Side-chain changes in a nanobody directed at a Pseudomonas DUF2845 protein

The nanobody covers a patch of β-strands and neighbouring loops on a DUF2845 domain-containing protein from Pseudomonas. The strands present aromatic, aliphatic and arginine side chains, while the loops offer charged groups and exposed backbone.

Target sequence: MRCSRGIASEGDTRQEVIDKCGEPVNKEIWEPGVRNQNTKTPKKGAAHVEFWTYGPDGGVYRKLRFIDDRLVQVEIIWK

Starting nanobody sequence: QVQLQESGGGSVQAGGSLRLSCVASGSILSLERVDWYRQAPGKQRELVAGIFSSGRTYYGDFVKGRFTISRDNAKNTVYLQMDSLKPEDTAVYYCAAVKLISEYSAEKYWGHGTQVTVSS

Predicted structure:
Amino acid sequence: MRCSRGIASEGDTRQEVIDKCGEPVNKEIWEPGVRNQNTKTPKKGAAHVEFWTYGPDGGVYRKLRFIDDRLVQVEIIWK
Amino acid sequence: QVQLQESGGGSVQAGGSLRLSCVASGSILSLERVDWYRQAPGKQRELVAGIFSSGRTYYGDFVKGRFTISRDNAKNTVYLQMDSLKPEDTAVYYCAAVKLISEYSAEKYWGHGTQVTVSS
């Protein structure tokens, strides 16, 4: 996603996206259940999933998915 | 369920090299990404490196070009090449897989870890 101060790309942290693109117009945080403290032999656990929305820009919104603080997808949303 | 097995840890002198391997029970291309973390005694677990299914890589700030993450998709294996090792790199190294379950949820699976010890 091209922004005023760079391109938001797969692997960027939430802070890196803020630095490049500024604040989103909306954030959705999905709590997948209680994720306990890290252990030496951690069990299967839920990762943190968060969605940020940018726009509108020319009638288009961009929805970003972060998993454990890494950008994994940019989706274009019409209407 | 994703099962992960680390190997390649051991003891080396400062300035030496090690290559860690993480073998997954299924295709690593079906995973969102595979990460390496490390944890030294009395410290919090910290990110070392990660590789997405796309092949894109990222590294923790302390790595500074000394470590390289790579993969062999045919062997369902992710590697961490560690060069110019320092005593402060001494830790248990863990691999972790992130798998998408749905649009809104993902799961993280951990290996048991492999010890890396760097003596001065």

At the start, the binder's CDR1 lies against target I67, R70 and V72, and its CDR2 meets target E10, G11 and R70. CDR3 reaches from target W30 and F51 to the K44–A47 loop and D68. All structures and binding outcomes described here are computed predictions, not measurements. Each variant is built on the best design so far and compared with it.

1. Should K108→R be made in CDR3, recognition of the target is predicted to improve. Both residues form a backbone hydrogen bond with target G45 and a salt bridge with target D68. Arginine's broad guanidinium group may pair better with the carboxylate, although the contacts themselves do not distinguish the two. The change is carried forward.

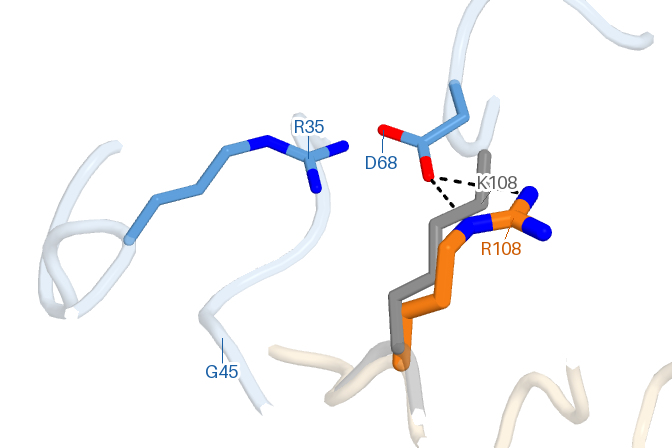
K108→R, with the old side chain in gray, the new one in orange, and target R35, G45 and D68 in blue. The close-ups each come from a single predicted structure, whose polar contacts are dashed; a bond that most other predictions lack is treated as absent in the text.

2. If Y58→W + Y104→F + R108→Y is introduced, predicted binding drops sharply. Beforehand, Y58 in CDR2 rests on target R70, Y104 in CDR3 rests on target W30 and F51, and R108 pairs with target D68. The variant cannot be placed reliably on the target, so losing that charge pair is only one possible cause.

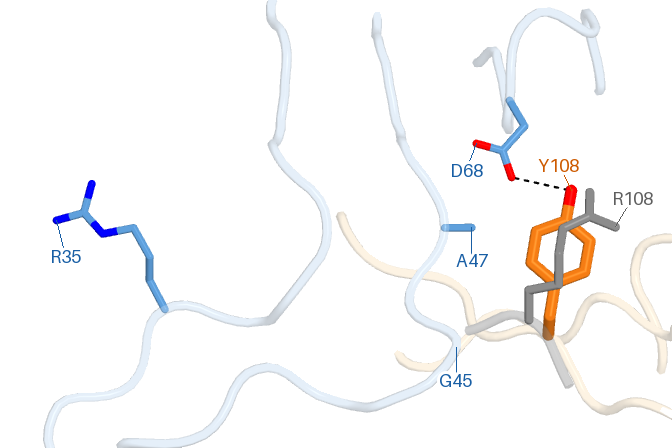
R108→Y beside target R35, G45, A47 and D68.

3. Here R56→H + Y58→D + S105→W + R108→L greatly lowers modelled binding. The two arginines had formed salt bridges with target E10 and D68, and a bulky tryptophan replaces a serine that only grazed target P32 and V49. No dependable bound arrangement emerges, and the effects cannot be separated.

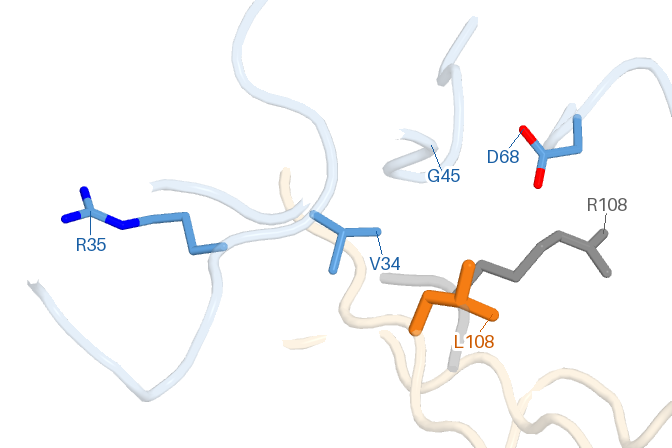
R108→L with target V34, R35, G45 and D68.

4. What R56→F in CDR2 does to predicted binding is reduce it substantially. Phenylalanine still lies against target E10 but cannot reproduce arginine's salt bridge. A nonpolar ring is probably a poor neighbour for this carboxylate.

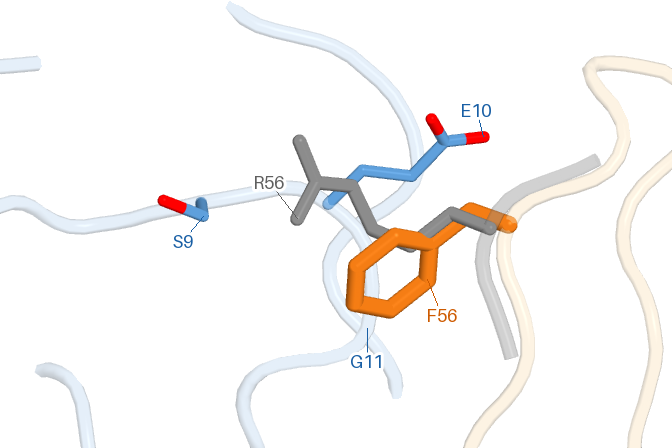
R56→F near target S9, E10 and G11.

5. The binder is altered by R33→Y in CDR1. Its computed grip is thereby much loosened. Tyrosine keeps the hydrogen bond to the backbone of target I67 but leans on target V72 instead of R70. Binder V98 gains contact with I67, while binder E32 leaves V72 and the like-charged target E10. These mixed shifts do not readily explain so large a loss.

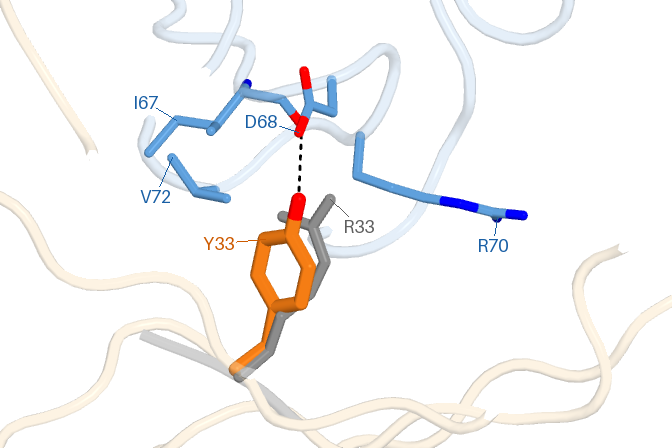
R33→Y among target I67, D68, R70 and V72.

6. Should Y104→I be made in CDR3, recognition is expected to continue about unaltered. Isoleucine sits against target W30 and F51 as tyrosine does, suggesting that this aromatic patch accepts a hydrophobic partner without a ring. Y104 stays in the best design so far.

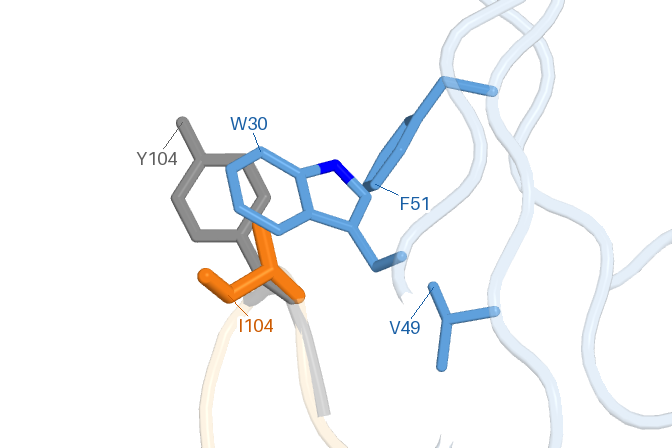
Y104→I facing target W30, V49 and F51.

7. If R56→Y is made, modelled binding goes down. The ring touches target E10, but the salt bridge is gone. The loss is milder than with phenylalanine, perhaps because the hydroxyl makes tyrosine more compatible with a polar site.

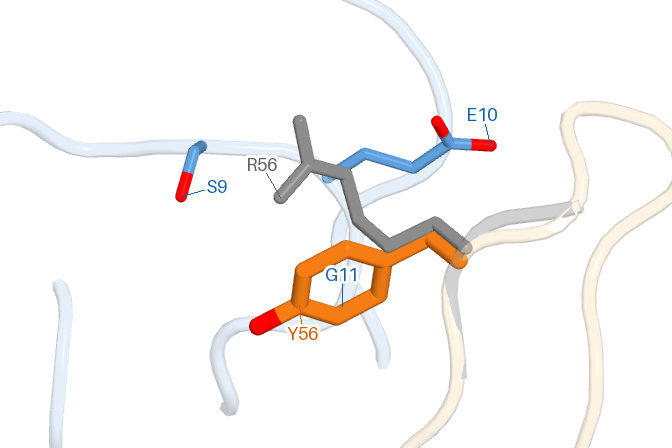
R56→Y alongside target S9, E10 and G11.

8. Here E32→G + S54→I + Y104→S + R108→F lowers predicted binding steeply. Among the groups removed are the S54 hydroxyl that bonds to target E10, the ring that covers target W30 and F51, and the charge that pairs with target D68. The variant's position on the target is uncertain, and no single change can be blamed.

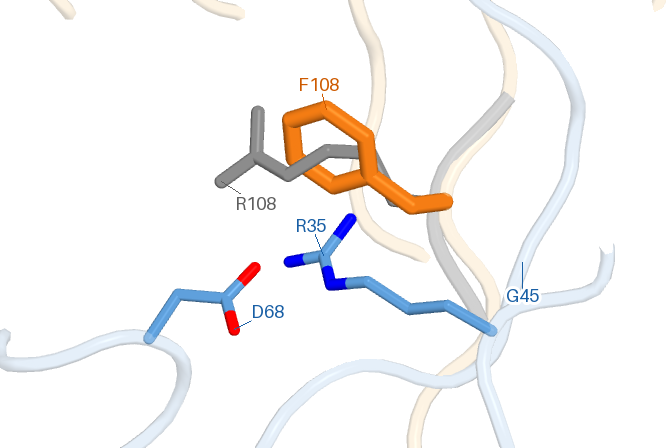
R108→F laid onto the earlier design's pose, with target R35, G45 and D68.

9. What R56→T does to computed binding, relative to the best design so far, is improve it. Threonine stays against target E10 and replaces the salt bridge with a hydrogen bond. Together with the aromatic variants, this suggests that E10 favors a polar partner, which need not be charged. T56 is carried forward.

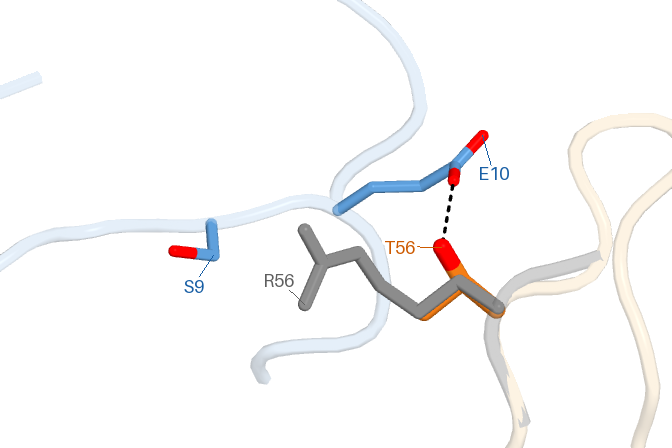
R56→T next to target S9 and E10.

10. The binder is altered by Y58→F in CDR2, and its predicted grip loosens. Both rings lie against target R70. Only the hydroxyl is removed, and the contacts do not show why it matters here.

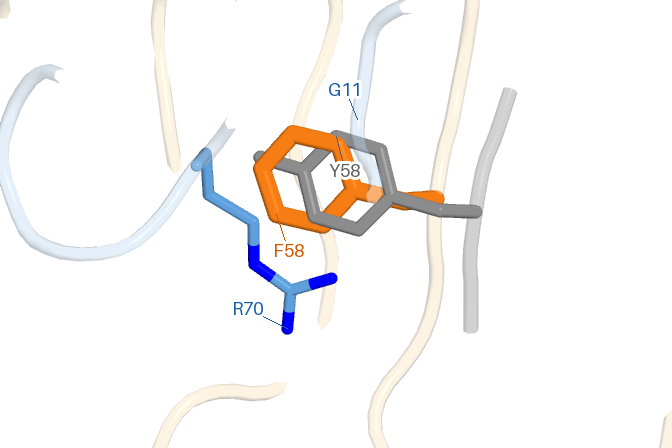
Y58→F with target G11 and R70.

11. Should E103→M + Y104→I + A106→F + R108→S be made in CDR3, recognition is predicted to deteriorate severely. Binder E103, A106 and R108 had used their backbones to bond with target R65, A47 and G45, respectively. No trustworthy complex is obtained. Since Y104→I alone was tolerated, crowding at position 106 or loss of the salt bridge to target D68 is a more plausible cause.

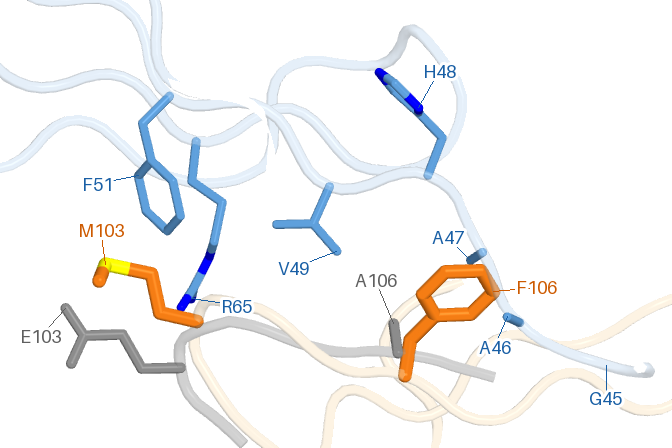
A106→F + E103→M laid onto the earlier design's pose, with target G45 to V49, F51 and R65.

12. If Y104→F + A106→M + R108→W is introduced, expected binding falls a long way. Again the small alanine against target I67 is enlarged and the positive partner of target D68 is removed. Either could disturb the nearby backbone hydrogen bonds, but the variant has no reliable placement from which to judge.

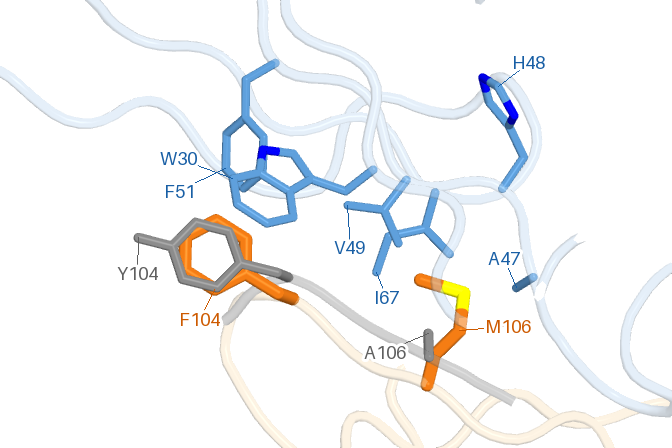
A106→M + Y104→F laid onto the earlier design's pose, with target W30, A47, V49, F51 and I67.

13. Here Y104→V keeps modelled binding roughly steady. Even the short valine reaches target W30 and F51, supporting the view that a modest nonpolar surface suffices. The best design so far is unchanged.

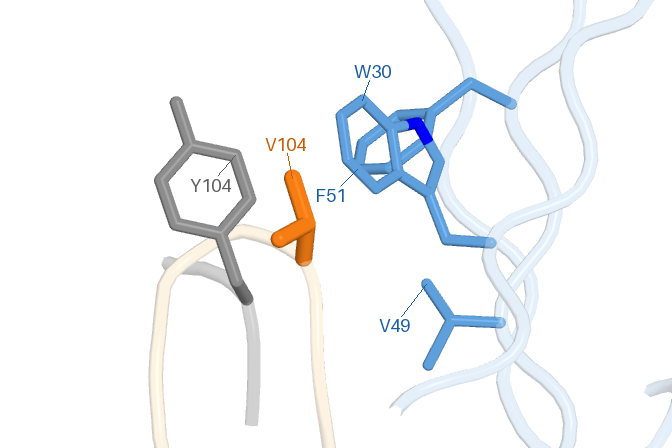
Y104→V opposite target W30, V49 and F51.

14. What R33→Y + Y58→F + Y104→V + Y109→D does to predicted binding is improve it. Y33 bonds to the backbone of target I67 and now touches both target R70 and V72. F58 and V104 preserve their predecessors' contacts, and CDR3 position 109 has no stable contact just before or after the change. As in variant 5, binder V98 meets I67 and binder E32 withdraws from target E10 and V72. R33→Y and Y58→F were each unfavorable alone, so their effects appear to depend on the surrounding sequence. All four changes are carried forward, with none individually credited.

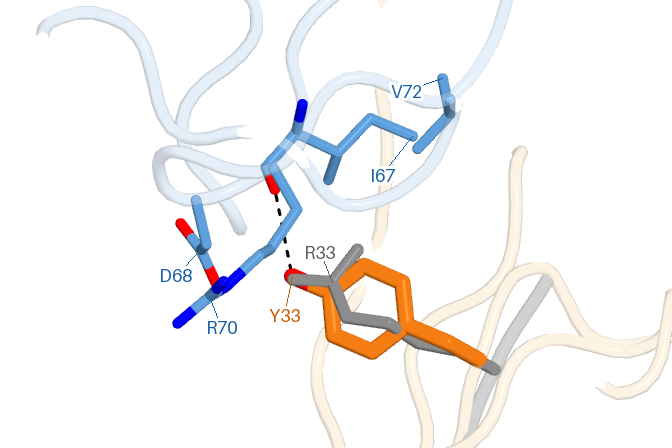
R33→Y beside target I67, D68, R70 and V72.

15. The binder is altered by L29→S + E32→I + I101→R. Its modelled grip is thereby tightened. In CDR1, I32 settles on target V72, which glutamate only brushed, while position 29 remains without a stable contact. In CDR3, R101 hydrogen-bonds to the backbone of target K44, whereas isoleucine merely skimmed target R35. Binder L100 loses contact with target I67, but the new nonpolar contact and hydrogen bond may outweigh that. All three changes are kept.

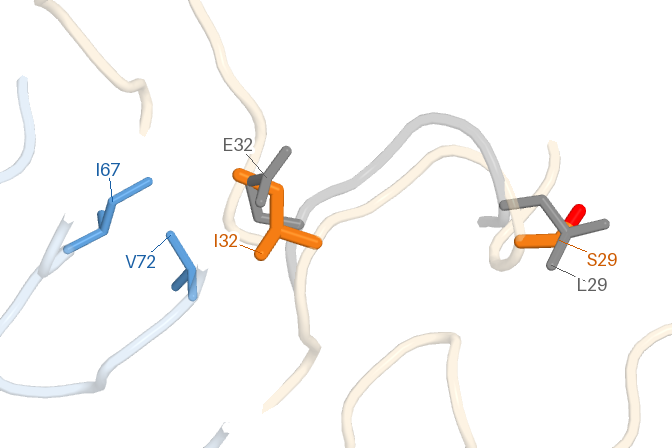
E32→I + L29→S with target I67 and V72.

16. Should Y33→L be made, recognition is expected to deteriorate greatly. Tyrosine bonds to the backbone of target I67 and lies across target R70 and V72, whereas leucine makes no lasting contact. It probably lacks the reach, and its side chain has no hydrogen-bond donor.

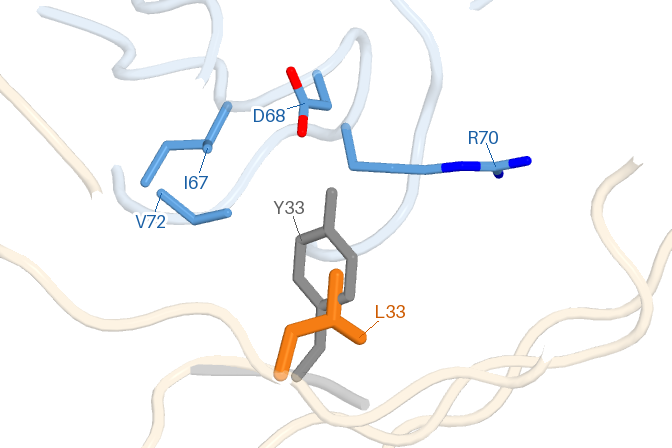
Y33→L near target I67, D68, R70 and V72.

17. If F52→D + S54→G + S105→D + A106→T is made, computed binding goes far down. In CDR2, an acid replaces the ring covering target E10, G11 and V72, and the serine that bonds to E10 disappears. Repulsion by E10 is plausible, as is crowding by the branched T106 near target A47, but the bound geometry is too uncertain to tell.

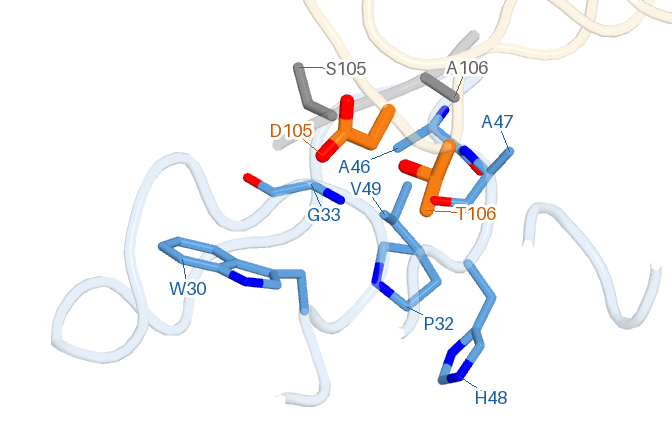
A106→T + S105→D laid onto the earlier design's pose, with target W30, P32, G33 and A46 to V49.

18. Here T56→K + F58→Y + V104→Y + R108→K strongly lowers predicted binding. K56 hydrogen-bonds to target S9 and the E10 backbone, Y58 bonds to target R70, and Y104 still covers target W30 and F51. R70 also gains a salt bridge with binder D35 and contact with binder F52. However, K108, though still paired with target D68, sits near the like-charged R70, and binder Y33 loses its bond to target I67. These costs may exceed the value of the added contacts.

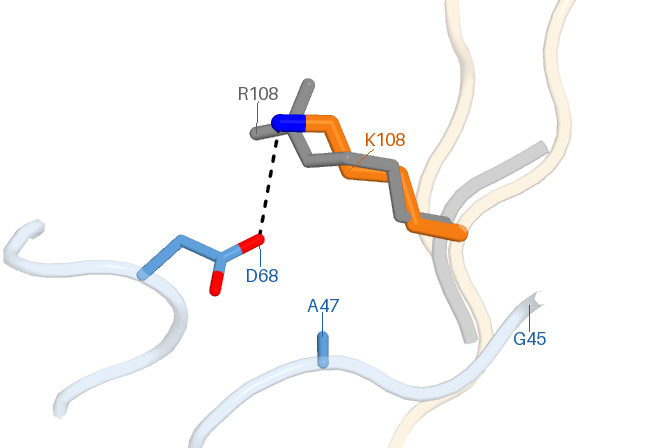
R108→K beside target G45, A47 and D68.

19. The binder is altered by Y33→F + V98→I + R101→P, and its expected grip loosens drastically. Phenylalanine lacks the hydroxyl for bonding to the backbone of target I67, and isoleucine adds bulk against that same residue. Proline cannot donate a hydrogen bond to target K44 and may distort CDR3. Without a credible bound structure, these explanations remain tentative.

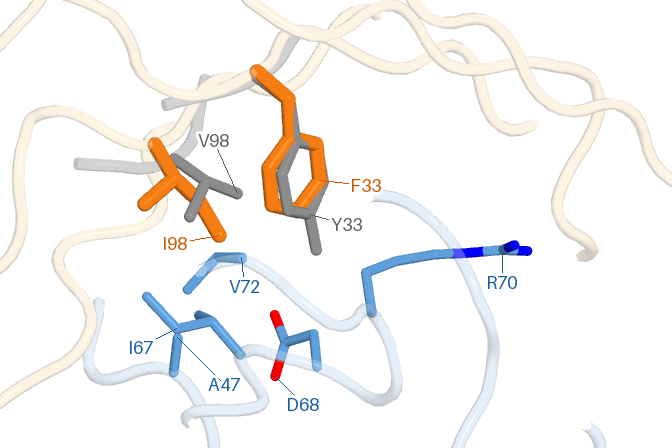
Y33→F + V98→I laid onto the earlier design's pose, with target A47, I67, D68, R70 and V72.

The best design overall is variant 15, which has a confidently modelled interface and is predicted to bind far better than the starting nanobody. It carries L29→S + E32→I + R33→Y + R56→T + Y58→F + I101→R + Y104→V + K108→R + Y109→D.

Final sequence: QVQLQESGGGSVQAGGSLRLSCVASGSISSLIYVDWYRQAPGKQRELVAGIFSSGTTFYGDFVKGRFTISRDNAKNTVYLQMDSLKPEDTAVYYCAAVKLRSEVSAERDWGHGTQVTVSS

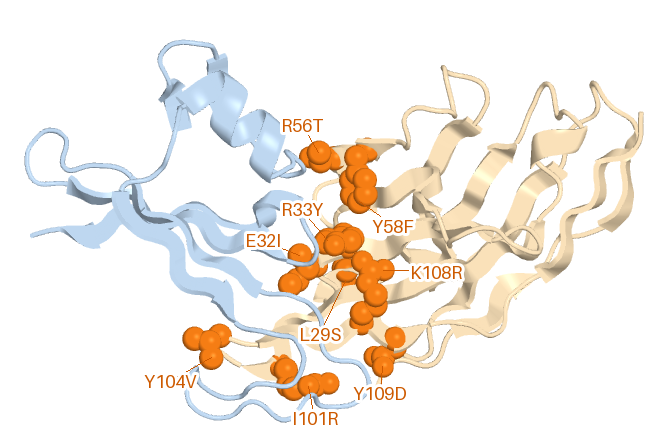
The final complex, with the target in pale blue, the binder in pale orange, and side chains that differ from the start as orange spheres.

Around target E10 and D68, the predictions favor well-matched polar partners. The clearest evidence, from single changes, supports threonine at binder position 56 and arginine at 108. Binder F52 and S54 complete the contacts with E10. Over target I67, R70 and V72, the favored design combines a long hydrogen-bond donor at binder position 33 with nonpolar I32 and V98 and an aromatic ring at 58, although Y33 and F58 are favored only alongside other changes. Along the target's K44–A47 loop, it uses hydrogen bonds from binder R101 and from the backbones of A106 and R108. Against target W30 and F51, tyrosine, isoleucine and valine serve about equally at binder position 104.

The predictions disfavor phenylalanine or tyrosine at binder position 56 and leucine at 33. Less certainly, because these changes occur only in combinations, they also argue against removing the positive charge at 108, enlarging A106, or giving up the hydrogen bond between binder S54 and target E10.